Researcher: What surface does the binder cover? The target is an SCP domain-containing protein from Actinomycetes, possibly just one domain of it, and the binder is a nanobody.

Target: MTTKVSTQSPPSTDEQIVEEVLAHINAARKAEGLAALQLDDDLSRASALHNKLMINGCGLSHQCSGEGDIGKRFSAQGVRWSSAGENIGFGSSGSSAAAMIKAANGLTDSMLAETPPNDGHRKNLLSKGFTRIGLSIVRDSKGVTWMTQDFVG

Starting nanobody: QVQLVESGGGLVQAGGSLRLSCAASGLTGPINIMGWFRQAPGKEREFVAAIMRGGTTYYADSVKGRFTISRDNSKNTQYLQMNSLKPEDTAVYYCAAQEYDPEKELPLGLYWGQGTQVTVSS

Computed backbone of the complex, before any changes:
Amino acid sequence: MTTKVSTQSPPSTDEQIVEEVLAHINAARKAEGLAALQLDDDLSRASALHNKLMINGCGLSHQCSGEGDIGKRFSAQGVRWSSAGENIGFGSSGSSAAAMIKAANGLTDSMLAETPPNDGHRKNLLSKGFTRIGLSIVRDSKGVTWMTQDFVG
Amino acid sequence: QVQLVESGGGLVQAGGSLRLSCAASGLTGPINIMGWFRQAPGKEREFVAAIMRGGTTYYADSVKGRFTISRDNSKNTQYLQMNSLKPEDTAVYYCAAQEYDPEKELPLGLYWGQGTQVTVSS
């Protein structure tokens, strides 16, 4: 009798960071009685493309030169959606996965702590209408970690 | 207790210039990023410019080529030179700074100034 051994390669550093950041967001949603958001790889690709533009000179903006608005960006990656949202942020961090996770989770906690009328990030994170999320967390060569959170329903 | 104090705002005609300053005090660690955000009435706060401790700068597309950010690390002060001002630049400008502890690899906090009004008349 032969048994099969299944082996998976360890997740990359990027995958580890996204998994931990997603878990943090979904823990906050669970605490509010909300369903977990499902990670969407196509939407994460849209997030990564936007991060790249922001890092390469656009700065912190929801629409950089050479791209469409969030709806067009998501559709360009093959994402079907009826509603859409985006949160973006940056902050300094060390280069380790743990440091980048802490920076990203700190940005998310600041968004969750928002109060009306300036609570747009919190509204996106805790929306009942969104079901899927794309994530990109990238540290640039200057020690700044950039995060894009993209939401669709 | 970190405090950020802006100065240099005011009223200026389109095409004119202003120079904003922001001084930080009460720091417990190095400031890695200093920057400016602005908020016009009825709009969300938007990014304007940022400068790293090492001198690297970031600018929003809407201000690139017109605004210049600089910093004097010995005074923990940053400056925003705003040239070729347009009515669209009218906003409250907020200084921001992020402390960082490189030994613990932790952000120590993001701090905001109280804001300074910039009004550009046509």
């Amino acid at each position: 009798m032969t048994t099969k051994v299944s082996t998976q390669s360890p997740p990359s550093t990027d995958e580890q960071i996204v998994e931990e950041v997603l878990a943090h967001i979904n823990a906050a949603r669970k605490a509010e009685g909300l369903a977990a958001l499902q990670l969407d790889d196509d939407l994460s690709r849209a997030s990564a493309l936007h991060n790249k533009l922001m890092i390469n000179g656009c700065g912190l903006s929801h629409q950089c030169s050479g791209e469409g608005d969030i709806g067009k960006r998501f559709s360009a990656q093959g994402v079907r959606w009826s509603s859409a949202g985006e949160n973006i942020g940056f902050g300094s961090s060390g280069s380790s996965a743990a440091a980048m996770i802490k920076a990203a989770n700190g940005l998310t906690d600041s968004m969750l702590a928002e109060t009306p009328p300036n609570d747009g990030h919190r509204k996106n994170l805790l929306s009942k209408g969104f079901t899927r999320i794309g994530l990109s967390i990238v540290r640039d060569s200057k020690g700044v970690t950039w995060m894009t959170q993209d939401f669709v329903g | 207790q970190v405090q950020l104090v802006e100065s240099g705002g005011g009223l200026v005609q389109a095409g004119g210039s202003l120079r904003l300053s922001c001084a930080a005090s009460g720091l417990t660690g190095p400031i890695n990023i200093m920057g400016w955000f602005r908020q016009a009435p009825g709009k969300e706060r938007e990014f304007v410019a940022a400068i790293m401790r090492g001198g690297t700068t970031y600018y929003a597309d809407s201000v690139k080529g017109r605004f210049t950010i600089s910093r004097d690390n010995s005074k923990n002060t940053q400056y925003l030179q705003m040239n070729s001002l347009k009515p669209e630049d009218t906003a409250v400008y907020y200084c921001a700074a992020q402390e960082y502890d490189p030994e613990k690899e932790l952000p120590l906090g993001l701090y905001w100034g109280q804001g300074t009004q910039v009004t550009v008349s046509s």

Modeller: It covers target strands bearing F90, G91, S92, D140, V144 and W146, loops bearing L60 and K142, and a helix around K102. All three CDR loops take part, as does the nanobody's framework. Numbering is sequential along each chain, without an antibody scheme. Every structure and outcome here is computed, and none is measured.

Researcher: In the first round, is E105->T bad news for binding?

Modeller: Yes, it is predicted to bind more weakly. E105, in CDR3, rests against target A99. Threonine is shorter, branched and uncharged, and the variant has no reliable placement, so reach or charge may matter here.

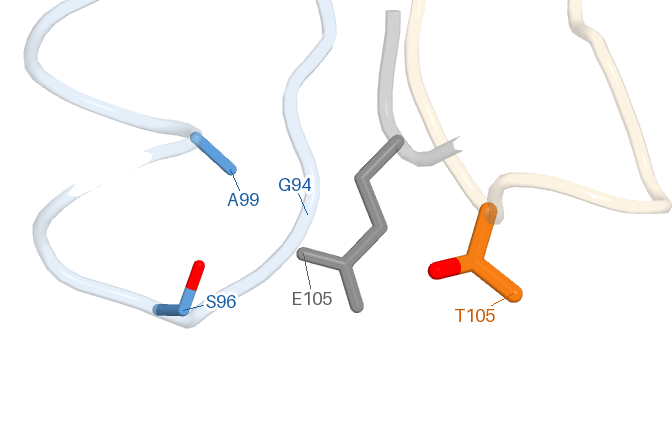
E105->T overlaid on the earlier pose near target G94, S96 and A99, with the old side chain gray, the new one orange and target residues blue. In every panel, a dashed line is a polar contact in that particular model; the text goes by what most predictions agree on, which may be fewer bonds.

Researcher: Suppose we swap in Q98->Y/Y100->D. Is that an upgrade?

Modeller: No, a predicted downgrade. In CDR3, Q98 grazes target G91 and S92, while Y100 lies against target S92 and hydrogen-bonds to the G94 backbone. The pair adds a ring at one site and removes one at the other. The resulting pose is uncertain, and neither change can be singled out.

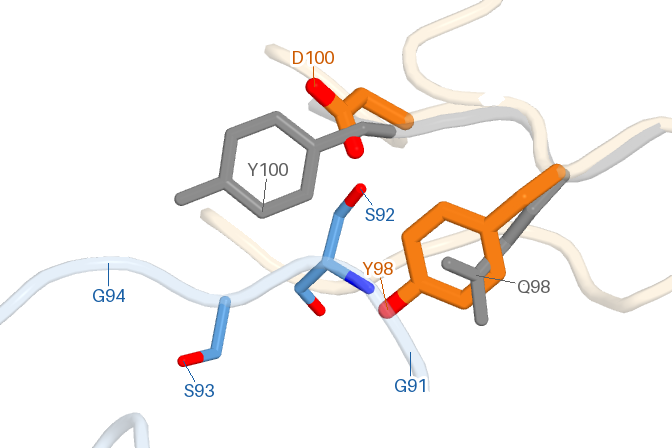
Q98->Y/Y100->D overlaid on the earlier pose, with target G91, S92, S93 and G94.

Researcher: What does Y59->L/Y100->F do to affinity?

Modeller: Predicted affinity holds steady. Position 59, in CDR2, only brushes the target loop around C58 with either side chain. F100 lacks the hydroxyl, loses the bond to target G94 and just skims S92, suggesting that bond is dispensable. We keep the starting design.

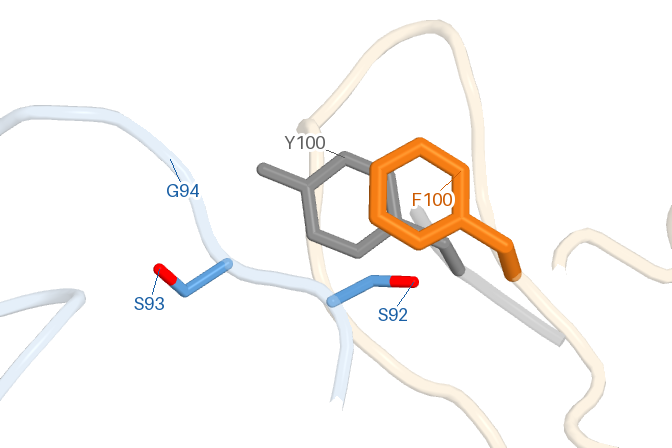
Y100->F beside target S92, S93 and G94.

Researcher: How does E105->Q bind compared with the current lead?

Modeller: More weakly, by prediction. Glutamine is about the size of the glutamate that touches target A99, yet no dependable pose emerges. Since threonine and glutamine both remove the negative charge, I infer that the charge helps.

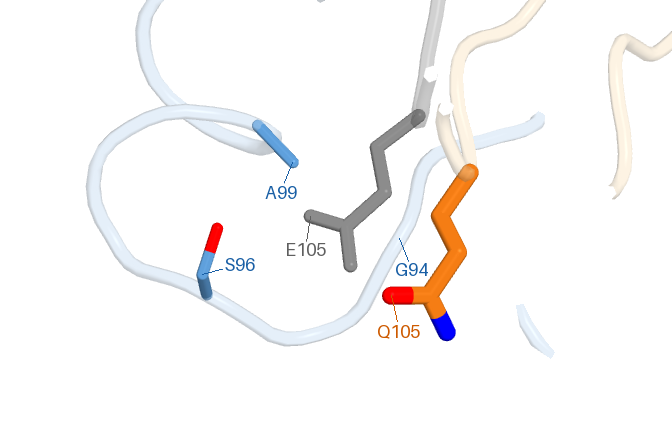
E105->Q overlaid on the earlier pose, with target G94, S96 and A99.

Researcher: Does N32->D lose affinity?

Modeller: No, it gains a great deal of predicted affinity and becomes the current lead. This CDR1 position hydrogen-bonds to target S92 before and after, but a carboxylate can be a stronger acceptor than an amide. Elsewhere, binder T57 gains a backbone hydrogen bond to target K142, binder Q98 bonds to the target F90 backbone, and binder E105 forms a salt bridge with target K102. Binder K64 loses its bond to target G57. The aspartate seems to settle the wider interface.

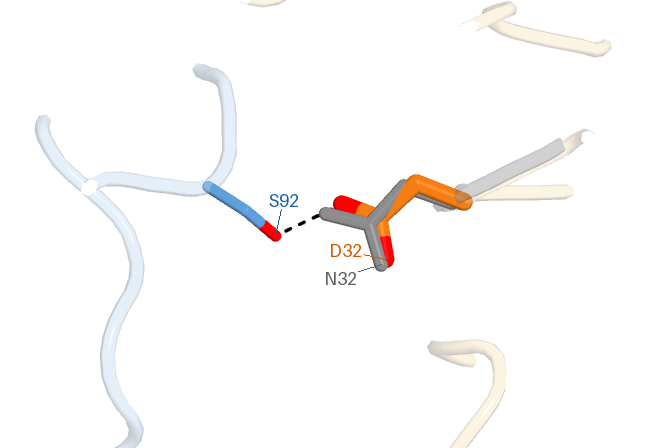
N32->D at target S92, with the old binder laid onto the new pose.

Researcher: What is the expected outcome of D32->R/K104->D?

Modeller: Probably much weaker binding, and the model cannot place the variant with confidence. D32 bonds to target S92, whereas K104, in CDR3, hardly reaches target K102. Both charges flip. I suspect the long, positive arginine is a poor substitute for a compact acceptor, though the pair doesn't isolate it.

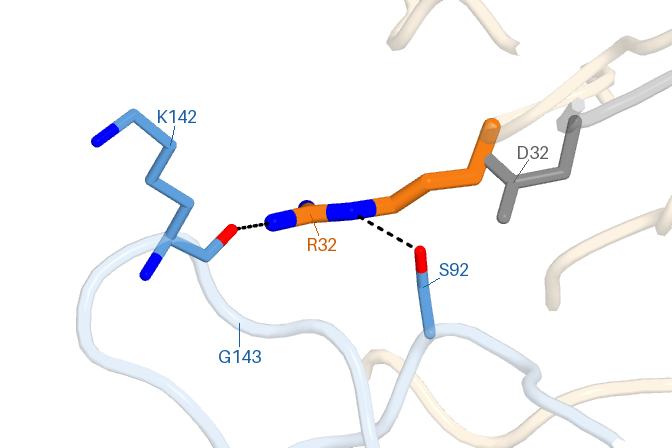
D32->R with target S92, K142 and G143.

Researcher: Is P107->H bad news?

Modeller: Yes, predicted binding falls. This CDR3 proline nestles among target G91, A103 and L107, and histidine keeps only G91. Binder D32 and M52 gain contacts with target S92, but the hydrogen bonds from binder T57 and Q98 disappear. A larger, polar ring apparently fits this nonpolar spot less well.

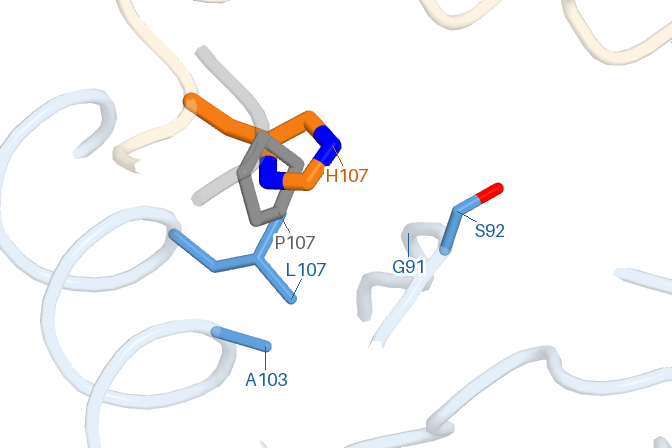
P107->H among target G91, S92, A103 and L107.

Researcher: Would T56->D/Y58->K be an upgrade?

Modeller: No, a large predicted downgrade, with no trustworthy pose. In CDR2, T56 leans on target K142, while Y58 hydrogen-bonds to target D140 and lies against K142, V144 and W146. The new charges look complementary to K142 and D140, but lysine cannot supply tyrosine's flat face. That is a plausible cause, although both changes may contribute.

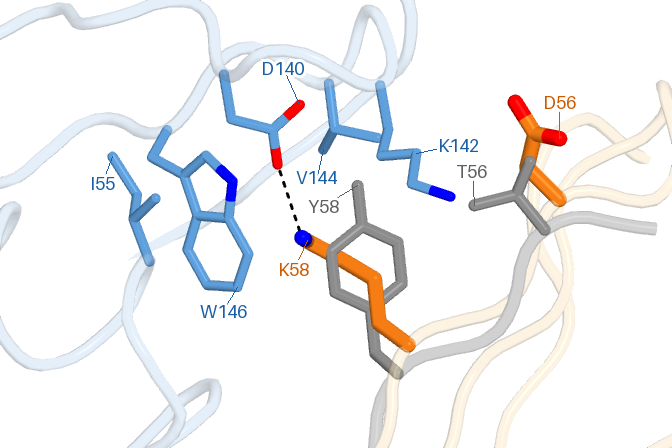
T56->D/Y58->K with target I55, D140, K142, V144 and W146.

Researcher: What does Y100->S/L106->A do to affinity?

Modeller: It lowers predicted affinity. Both CDR3 side chains shrink. S100 has no lasting contact where tyrosine met target S92, and A106 touches target K102 where leucine touched G106. Binder T57 also loses its bond to target K142. Reduced bulk at either site could be responsible.

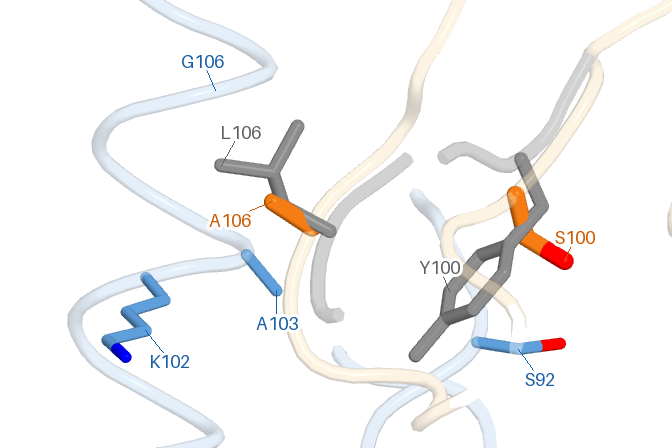
Y100->S/L106->A near target S92, K102, A103 and G106.

Researcher: How does A50->L/T57->Y compare with the current lead?

Modeller: It is modelled to bind more weakly. In CDR2, L50 reaches target F90, where alanine has no consistent contact in the lead, and Y57 keeps the backbone bond to target K142. However, framework F47 shifts from target L60 to C58, and binder Y58 leaves target W146. The added bulk may displace useful neighbours.

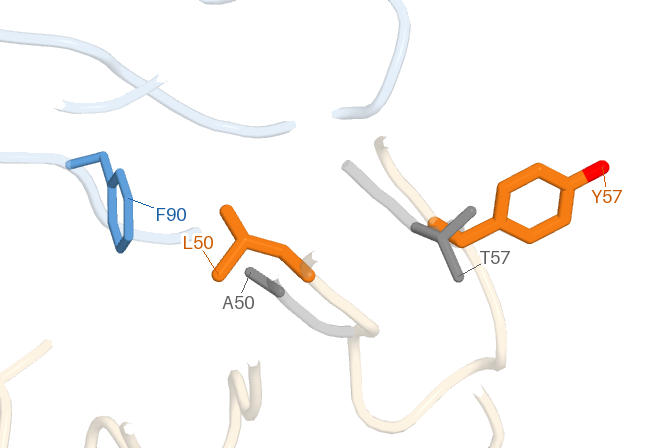
A50->L/T57->Y with target F90.

Researcher: Does T56->I/G109->N lose affinity?

Modeller: Yes, the predicted loss is large. I56 still touches target K142, but N109, in CDR3, loses glycine's backbone hydrogen bond to target S110. The bonds from binder T57 and Q98 go too, as does binder Y58's contact with target K142, although binder K64 regains target G57. Glycine may allow a backbone shape that asparagine disfavors, but isoleucine could share the blame.

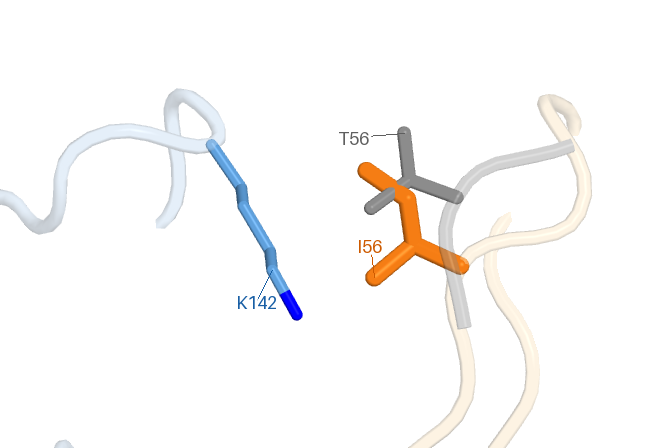
T56->I beside target K142.

Researcher: What is the expected outcome of Y58->E/K104->Y?

Modeller: Probably far weaker binding, with the placement left unresolved. Binder K104 only grazes target K102, so Y58 is the likelier source. Glutamate removes the ring from target V144 and W146 and could repel D140. Both charged replacements of Y58 fare badly, though each comes with a second change.

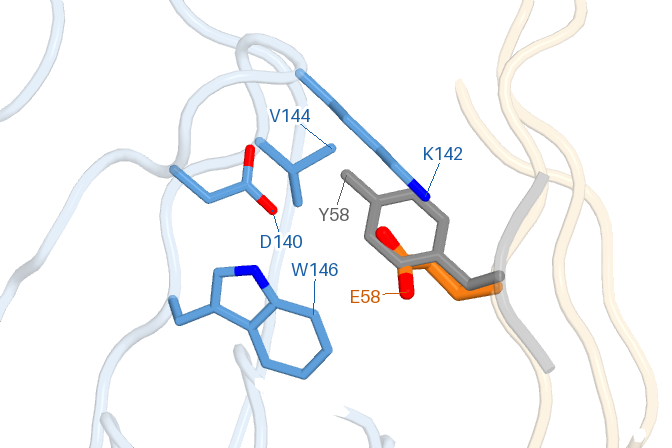
Y58->E with target D140, K142, V144 and W146.

Researcher: Is I33->F/M52->F bad news?

Modeller: No, it is good news for predicted binding, and the pair joins D32 in the current lead. In CDR1, F33 keeps isoleucine's contact with target F90 but gives up G91. In CDR2, methionine meets only target V144, whereas F52 spans F90, G91 and V144. Binder D32 adds a bond to the target S92 backbone, and binder K64 regains its bond as T57 loses its own. Aromatic rings plausibly cover this nonpolar patch better, but the credit belongs to the pair.

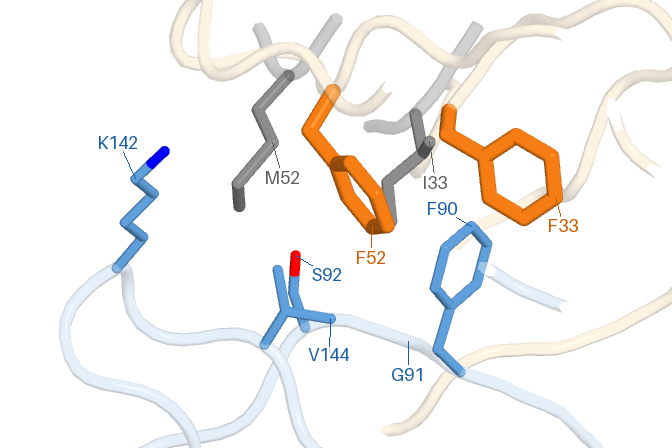
I33->F/M52->F with target F90, G91, S92, K142 and V144.

Researcher: Suppose we swap in L106->I/L108->T. Is that an upgrade?

Modeller: Yes, a predicted upgrade, and both are carried forward. In CDR3, I106 meets target K102 and G106 just as leucine does in the lead, and position 108 still only skims target S110. These local contacts don't explain the gain. Farther away, binder F47 and T57 gain backbone bonds to target S61 and K142 respectively, binder Y58 settles against target D140, and binder K64's bond goes. The binder may be seated a little differently.

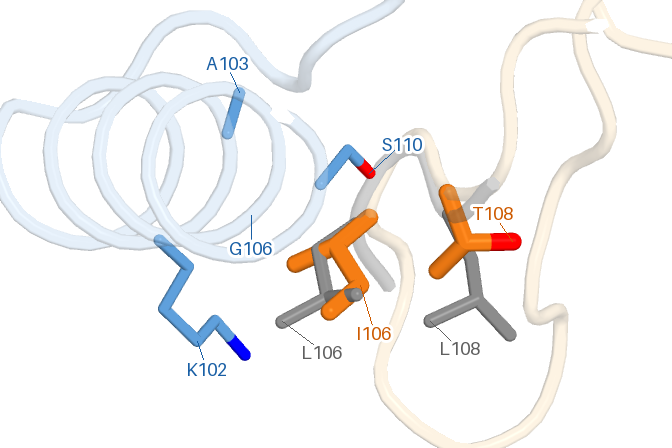
L106->I/L108->T with target K102, A103, G106 and S110.

Researcher: What does F33->I/E105->W do to affinity?

Modeller: It lowers predicted affinity sharply. I33 still touches target F90. E105 now only brushes target K102, and tryptophan instead grazes S92 and S93. Binder P107 gains target G106 and binder K64's bond returns, but the previous round's new contacts all vanish. Losing the acid fits the earlier results at 105, though losing the ring at 33 may also cost.

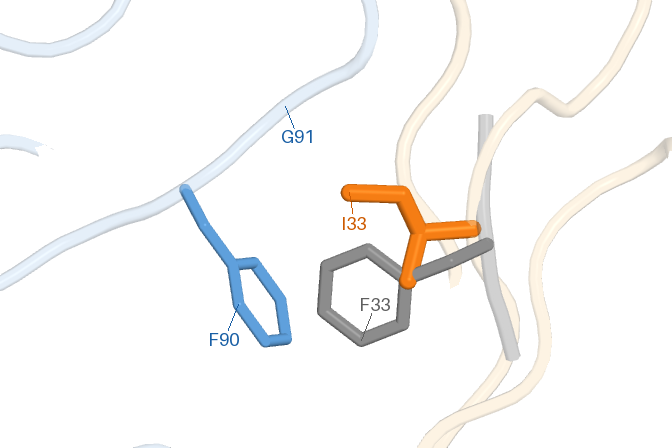
F33->I beside target F90 and G91.

Researcher: How does D32->H/P107->V compare with the current lead?

Modeller: It is predicted to bind far more weakly, without a credible pose. Histidine replaces the carboxylate that bonds to target S92's side chain and backbone. Valine replaces the rigid proline lying among target G91, A103 and L107. Either loss could unsettle the interface.

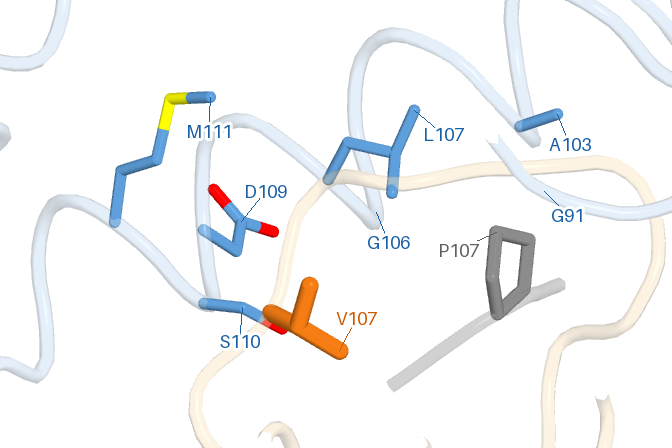
P107->V overlaid on the earlier pose, with target G91, A103, G106, L107 and S110.

Researcher: Which design is best overall?

Modeller: The one carrying N32->D/I33->F/M52->F/L106->I/L108->T. It is predicted to bind far better than the start, and its interface is modelled with confidence.

Final nanobody: QVQLVESGGGLVQAGGSLRLSCAASGLTGPIDFMGWFRQAPGKEREFVAAIFRGGTTYYADSVKGRFTISRDNSKNTQYLQMNSLKPEDTAVYYCAAQEYDPEKEIPTGLYWGQGTQVTVSS

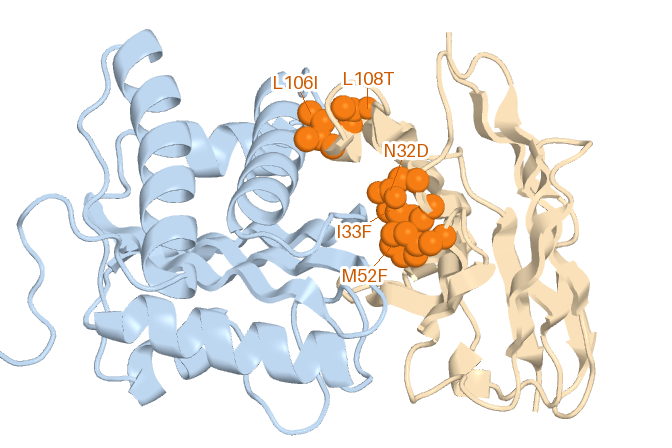
The whole final complex, with the target pale blue, the binder pale orange and side chains that differ from the start as orange spheres.

Researcher: What does this target want from a binder?

Modeller: The predictions favor a compact, negative acceptor at binder position 32, facing target S92, which is the one gain traced to a single change. They favor phenylalanines at binder 33 and 52, taken together, over target F90, and tyrosine at binder 58 to bond with target D140 while covering V144 and W146. Framework F37 and F47 supply nonpolar contact with target L60.

In CDR3, they favor glutamate at 105, isoleucine at 106 paired with threonine at 108, and proline at 107 against target A103 and L107. Binder Q98 and G109 are worth retaining for their hydrogen bonds to target F90 and S110, while position 100 appears to tolerate either tyrosine or phenylalanine.

They argue against removing the acid at binder 105 or putting histidine at 107. Less certainly, since these come from paired changes, they argue against arginine or histidine at 32, charge at 58, extra bulk at 50 and 57, and shrinking 100 and 106.